Target, a metal-sulfur cluster assembly factor from Gelidibacter: MNIKTNNPDKNEIAIAALYHVMDPEIDLNIVDLGLVYETDFKEDSDDIIVIMTLTTRFCPMGESIVEAATQAVQQPFPDNNIQIMLTFQPPWDQSMISEAGNLFLSS

Starting design, a 72-residue minibinder: GEDEDEALFDKFMKRREKRYEKYMDRYLREDDGDGGDPDTREAAYAAFRKYFPRFYDLYRRIFRRRLRRRRR

Computed backbone of the complex, before any changes:
Amino acid sequence: MNIKTNNPDKNEIAIAALYHVMDPEIDLNIVDLGLVYETDFKEDSDDIIVIMTLTTRFCPMGESIVEAATQAVQQPFPDNNIQIMLTFQPPWDQSMISEAGNLFLSS
Amino acid sequence: GEDEDEALFDKFMKRREKRYEKYMDRYLREDDGDGGDPDTREAAYAAFRKYFPRFYDLYRRIFRRRLRRRRR
């Protein structure tokens, strides 16, 4: 799994924080679940854009997950404006679950 | 046994389906309050009917994992 980014060093920090964000319906963090598609560290503003999805468009926990992701990335980047952008293109599917995620679900 | 596990899974799935329906109903009501688009409402119901069965395999994996951990 490879998250698209324009800043690999900052992306590593952001992804480490996002590993703490759980999907409570699945009991797996959103990175291993494959929900994070891209990070964009804007050079012309203090915006950090995290492009992510949900397992389904009508996920009842979606708002909670977005808020948790925002707070998680805010911790290492206190001077930035964190924006979570939800997309359903491509739509999520089970093939996006990492190897570690699949081992967790089988345990 | 196996019949009991399947009955528990059915209950598990009905609870999840009900939560999704409740969320979708709230979503559609908010759009109605602001002059919601009837085509958007129809598309939402169609998507729900299409998407929910596609996730049965994933939810069965989650259910089986939870059941294994409970029986340890």
């Amino acid at each position: 799994m490879n998250i698209k980014t324009n800043n690999p060093d900052k992306n590593e920090i952001a992804i480490a924080a996002l590993y703490h964000v759980m999907d409570p319906e699945i009991d797996l963090n959103i990175v291993d679940l494959g929900l994070v598609y891209e990070t964009d560290f804007k050079e012309d503003s203090d915006d950090i854009i995290v492009i992510m999805t949900l397992t389904t468009r009508f996920c009842p926990m979606g708002e909670s997950i977005v808020e948790a992701a925002t707070q998680a990335v805010q911790q290492p980047f206190p001077d930035n404006n964190i924006q979570i952008m939800l997309t359903f293109q491509p739509p999520w599917d089970q093939s996006m679950i990492s190897e570690a995620g699949n081992l967790f679900l089988s345990s | 046994g196996e019949d009991e596990d399947e009955a528990l899974f059915d209950k598990f799935m009905k609870r999840r389906e009900k939560r999704y329906e409740k969320y979708m109903d709230r979503y559609l009501r908010e759009d109605d309050g602001d002059g919601g688009d009837p085509d958007t409402r129809e598309a939402a119901y169609a998507a729900f009917r299409k998407y929910f069965p596609r996730f049965y395999d994933l939810y069965r994996r989650i259910f089986r994992r939870r059941l294994r951990r409970r029986r340890r």

The site spanned the target's loops at P24–D27 and T55–P60, a patch around W92 and Q94, and its C-terminal end. Binder helix 1 faced target E25 and F58–P60, while helix 2 ran past target T55, W92 and I26 to the tail. All structures here were predicted, and every binding outcome was inferred from them without measurement.

## Trial 1

Y20->L reduced predicted binding. In helix 1, the tyrosine had rested against target T56, F58, C59 and P60; with leucine, the complex had no reliable placement. A smaller, branched side chain probably could not cover this loop as a flat ring did.

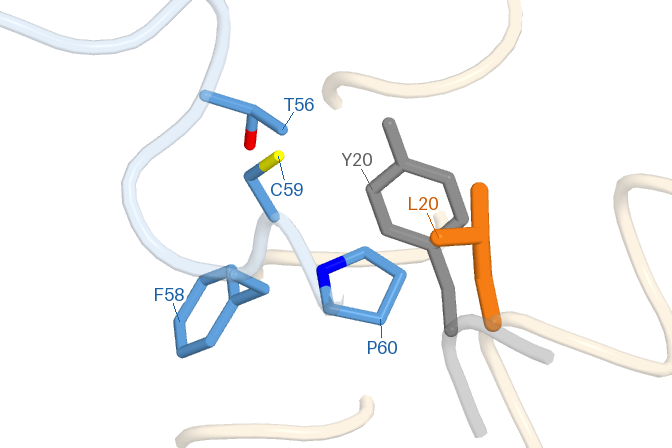
Y20->L by target T56, F58, C59 and P60, with the old side chain gray, the new one orange and target residues blue. In every panel, a dashed line is a polar contact in that particular model; the discussion ignores those that don't recur across predictions.

## Trial 2

Y23->R + L58->H + R65->M had a negative predicted effect. Binder Y23 had touched target F58 and P60, binder L58 had met target W92 and Q94, and binder R65 had hydrogen-bonded to the target's tail. The variant's position was uncertain, and no single mutation could be blamed.

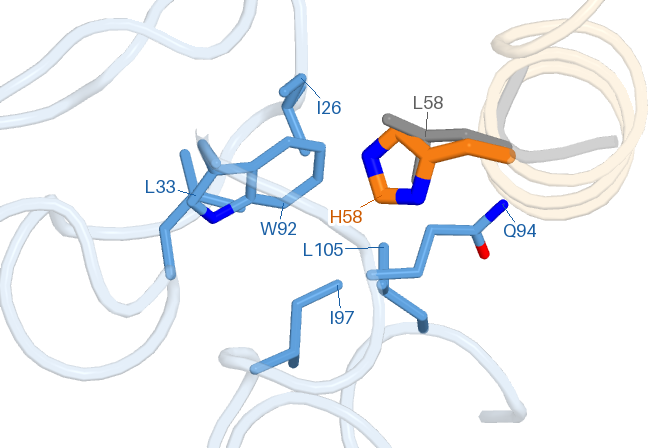
L58->H, overlaid on the earlier pose, near target I26, W92 and Q94.

## Trial 3

I62->V was expected to enhance affinity and became the current lead. Both side chains sat against target I26 from helix 2. Valine, shorter by a carbon, may have fitted more comfortably, though the unchanged contact did not explain the gain.

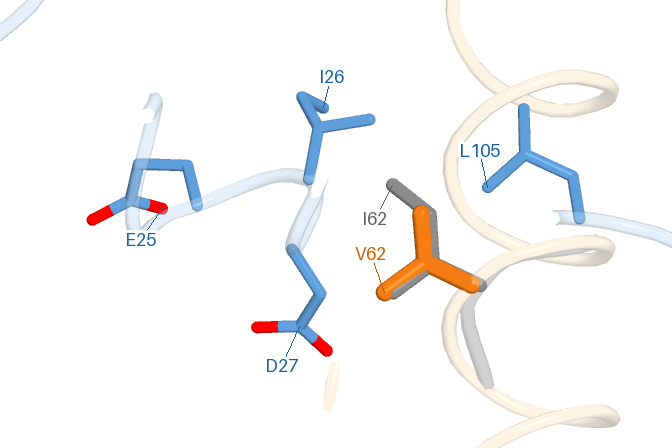
I62->V near target E25, I26, D27 and L105.

## Trial 4

Y59->H left the design far less likely to bind, by the model. The helix 2 tyrosine had leaned on target I26, and histidine gave no dependable pose. A smaller, more polar ring may have been a poor partner for that aliphatic side chain.

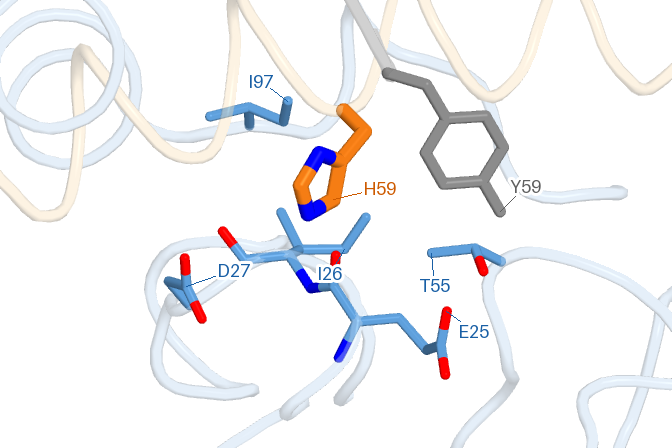
Y59->H, overlaid on the earlier pose, near target I26 and T55.

## Trial 5

Y51->D sharply reduced predicted binding, leaving the docking uncertain. Binder Y51 had made no lasting contact with the target, so the interface offered no explanation. Aspartate is charged and forms helices poorly, and it may have unsettled helix 2 or its packing within the binder.

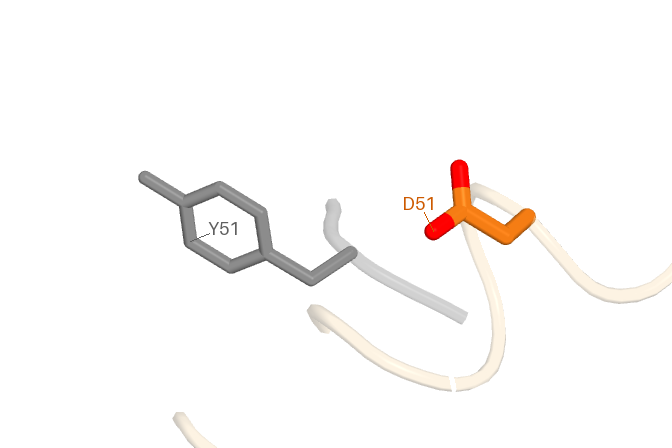
Y51->D, overlaid on the earlier pose, with no target residue close enough to draw.

## Trial 6

For R66->Y, the predicted effect was negative. The helix 2 arginine had formed a salt bridge with target D27 and a hydrogen bond to the backbone of target P24. Tyrosine held neither, suggesting that this acidic loop favored a long, positive side chain.

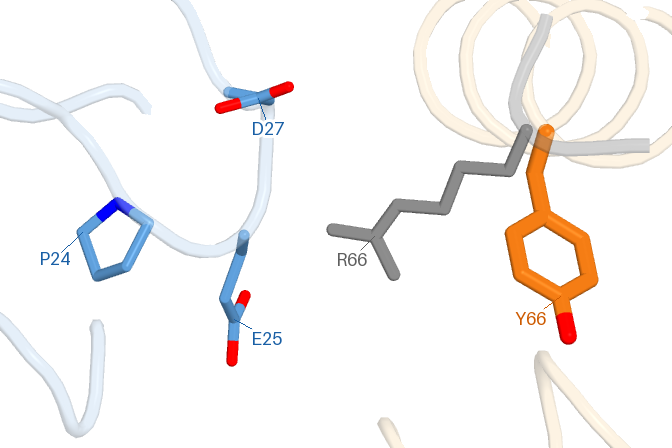
R66->Y beside target P24, E25 and D27.

## Trial 7

Y20->H + Y27->Q + Y51->D was expected to reduce affinity greatly, and no trustworthy pose emerged. Of the three binder tyrosines, only Y20 had steadily touched the target, along T56–P60. Y51->D had been damaging alone, so the other mutations could not be judged.

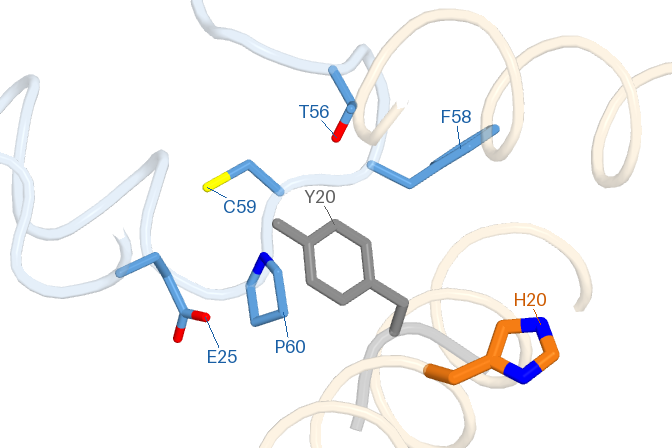
Y20->H, overlaid on the earlier pose, near target E25, F58 and P60.

## Trial 8

With Y23->W, predicted binding fell steeply. The helix 1 tyrosine had lain against target F58, C59 and P60, whereas the tryptophan variant could not be placed reliably. Its double ring may have been too bulky beside this loop.

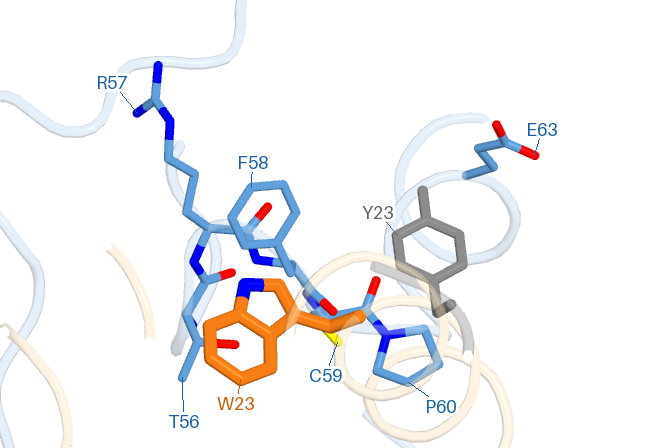
Y23->W, overlaid on the earlier pose, near target F58, C59 and P60.

## Trial 9

R16->W made binding less likely, by the model. The helix 1 arginine had gripped target E25 through a salt bridge and a backbone hydrogen bond. Tryptophan still hydrogen-bonded to E25 and reached target P60, while binder A47 replaced Y23 against target F58. The new packing apparently did not repay the lost charge pairing.

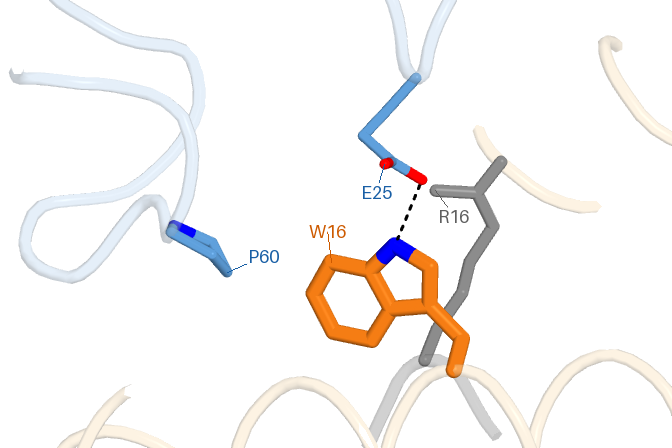
R16->W beside target E25 and P60.

## Trial 10

Y23->S + Y27->Q + A47->I improved predicted binding, and all three mutations entered the current lead. Binder S23 gave up tyrosine's broad packing but kept touching target P60 and added a hydrogen bond to the backbone of target F58. Binder Q27 newly met F58, while position 47 made no steady target contact before or after. Small or flexible polar groups may have suited the loop's edge, but no mutation was isolated.

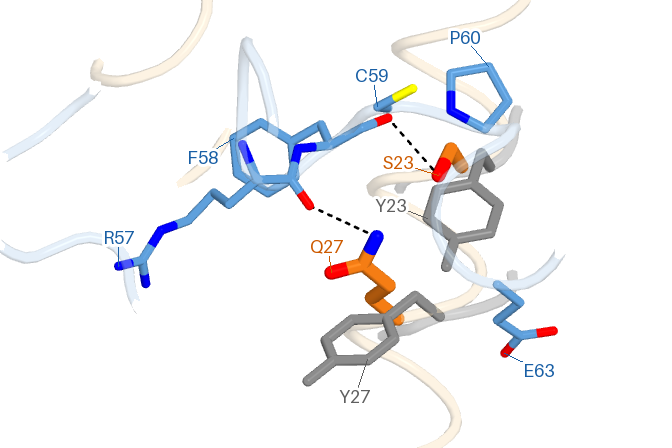
Y23->S + Y27->Q near target R57, F58 and P60.

## Trial 11

Y59->F had a positive predicted effect and was carried into the current lead. The ring stayed against target I26, and binder Y20 gained packing on target E25. Together with the histidine result, this suggested that position 59 preferred a nonpolar ring with no need for a hydroxyl.

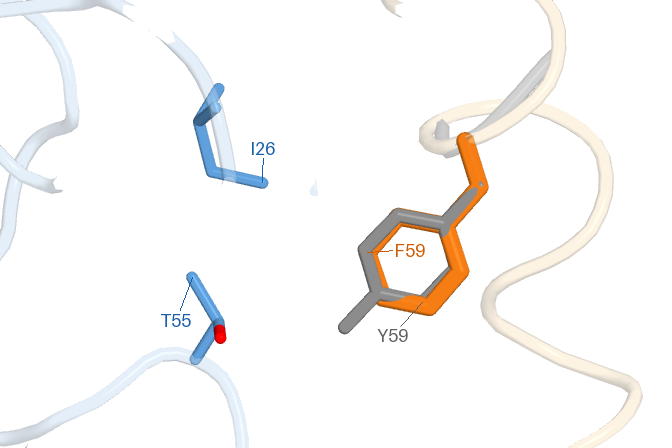
Y59->F beside target I26 and T55.

## Trial 12

Y20->H + F55->M + L58->V greatly reduced predicted binding, with no settled pose. Binder Y20 had bridged target E25 and F58–P60, binder F55 had covered target T55, T56 and W92, and binder L58 had touched target I26, W92 and Q94. Lost hydrophobic surface was a plausible cause, though the contributions were inseparable.

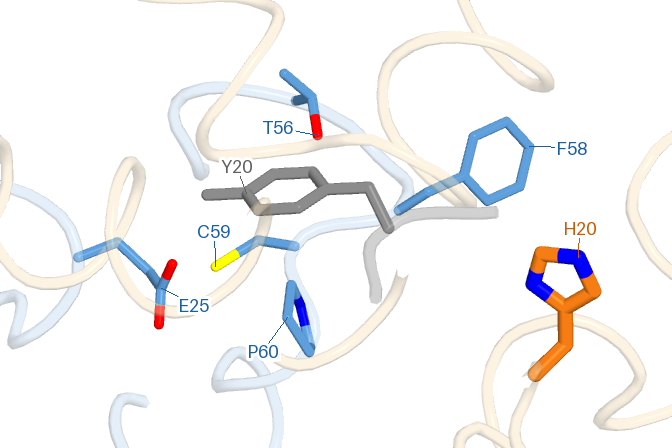
Y20->H, overlaid on the earlier pose, by target T56, F58 and C59.

## Trial 13

Y20->H alone was expected to reduce affinity severely. Tyrosine had hydrogen-bonded to target E25 while packing across F58–P60; histidine left the pose unresolved. Since leucine had also fared poorly, tyrosine's combination of reach, aromatic surface and hydroxyl seemed important. This mutation could by itself have explained trial 12.

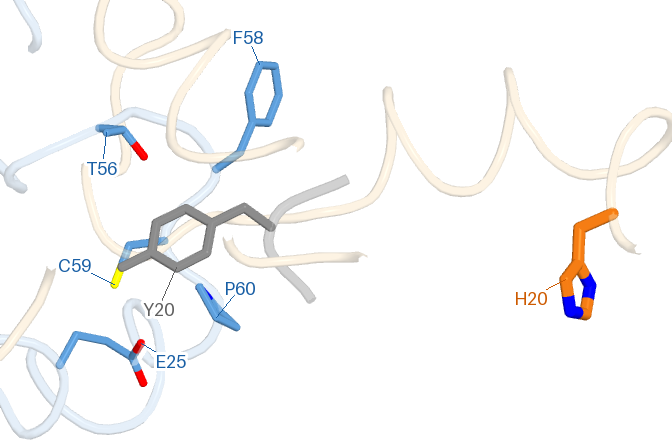
Y20->H, overlaid on the earlier pose, between target E25 and T56–P60.

## Trial 14

The predicted effect of L58->M + R65->H + R68->K was strongly negative. Methionine kept leucine's target partners. Binder R65 had hydrogen-bonded to the backbone of target F104, and binder R68 to that of L105–S107, but their replacements only grazed the tail. Losing arginine's reach and multiple hydrogen-bond donors was the likeliest cause, although neither change was tested alone.

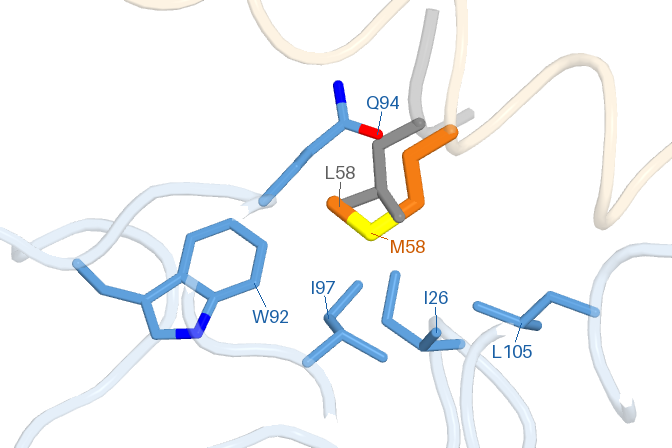
L58->M near target I26, W92, Q94 and I97.

## Trial 15

R54->H + L58->H + R68->K made the design much less likely to bind, by the model, and its placement was unreliable. Binder R54 had only brushed target Q94. Putting a polar ring against target I26 and W92, or weakening the hold of position 68 on the tail, probably mattered more.

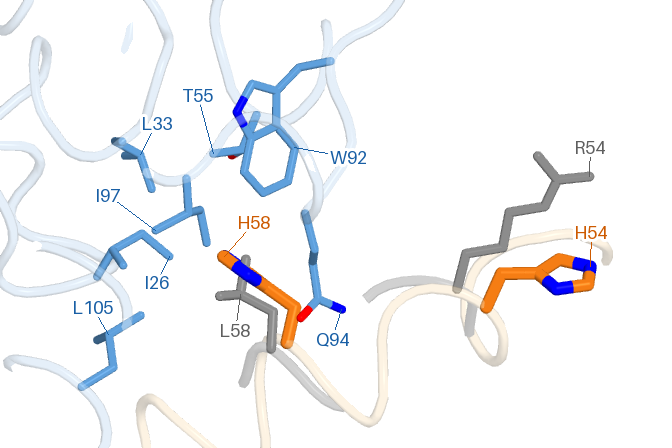
R54->H + L58->H, overlaid on the earlier pose, near target W92 and Q94.

## Trial 16

Under R19->E + S23->D + L58->F, predicted binding dropped markedly. Binder position 19 lost its salt bridge to target E25, and position 23 its hydrogen bond to the backbone of target F58. The new phenylalanine kept leucine's partners and added target I97, but binder F59 lost target I26. Added negative charge near E25 or crowding in helix 2 could have been responsible.

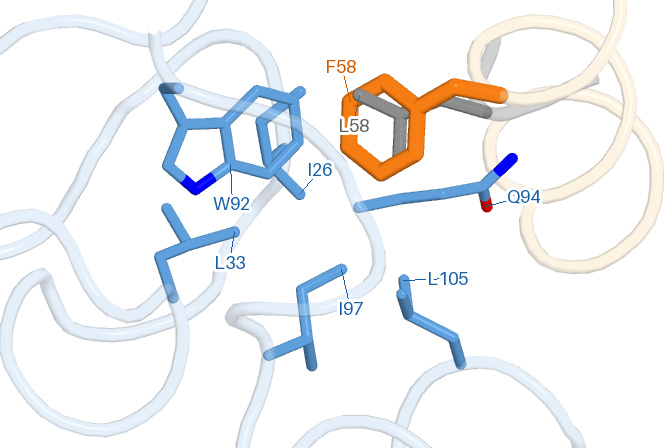
L58->F near target I26, W92, Q94 and I97.

## Trial 17

L58->F + F59->V + R65->L was expected to reduce affinity substantially, and no convincing pose was found. The mutations reshaped two binder residues touching target I26 and removed the side chain that hydrogen-bonded to the backbone of target F104. Any of them could have contributed.

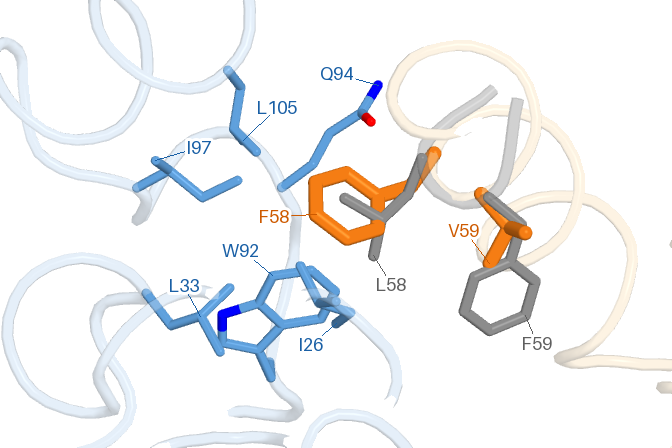
L58->F + F59->V, overlaid on the earlier pose, near target I26 and W92.

## The resulting design

The best design came from trial 11 and carried Y23->S + Y27->Q + A47->I + Y59->F + I62->V. Its predicted binding was greatly improved over the start, with a confidently modelled interface.

Final sequence: GEDEDEALFDKFMKRREKRYEKSMDRQLREDDGDGGDPDTREAAYAIFRKYFPRFYDLFRRVFRRRLRRRRR

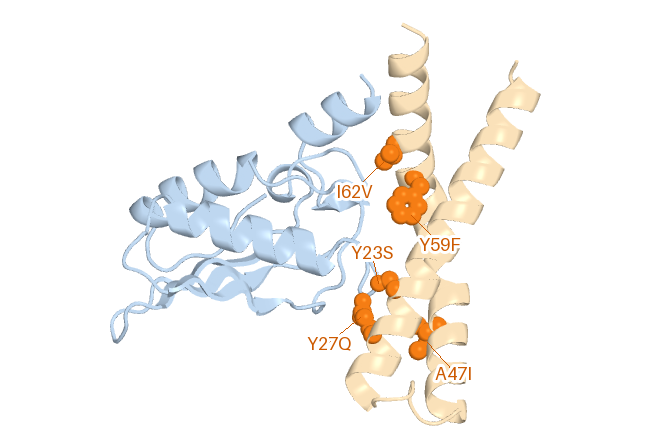
The final complex, with the target pale blue, the binder pale orange and side chains differing from the start as orange spheres.

## What the predictions favored

On helix 1, the predictions favored Y20 across target E25 and F58–P60, with R16 and R19 pairing with E25. Binder S23 and Q27 ended up hydrogen-bonding to the backbone of target F58 and R57, respectively, though their benefit was seen only jointly with I47.

On helix 2, they favored nonpolar F59 and compact V62 against target I26, and R66 opposite target D27. Binder F55 and L58 covered target W92, while R61, R65 and R68 held the target's N102–S107 stretch. Support for these last five was weaker, since they were changed only in combinations or, for R61, never.

The changes to avoid were leucine or histidine at binder position 20, tryptophan at 23, histidine at 59, and aromatics in place of R16 or R66. Aspartate at 51 was also strongly disfavored, showing that a residue could matter to predicted binding without steadily touching the target.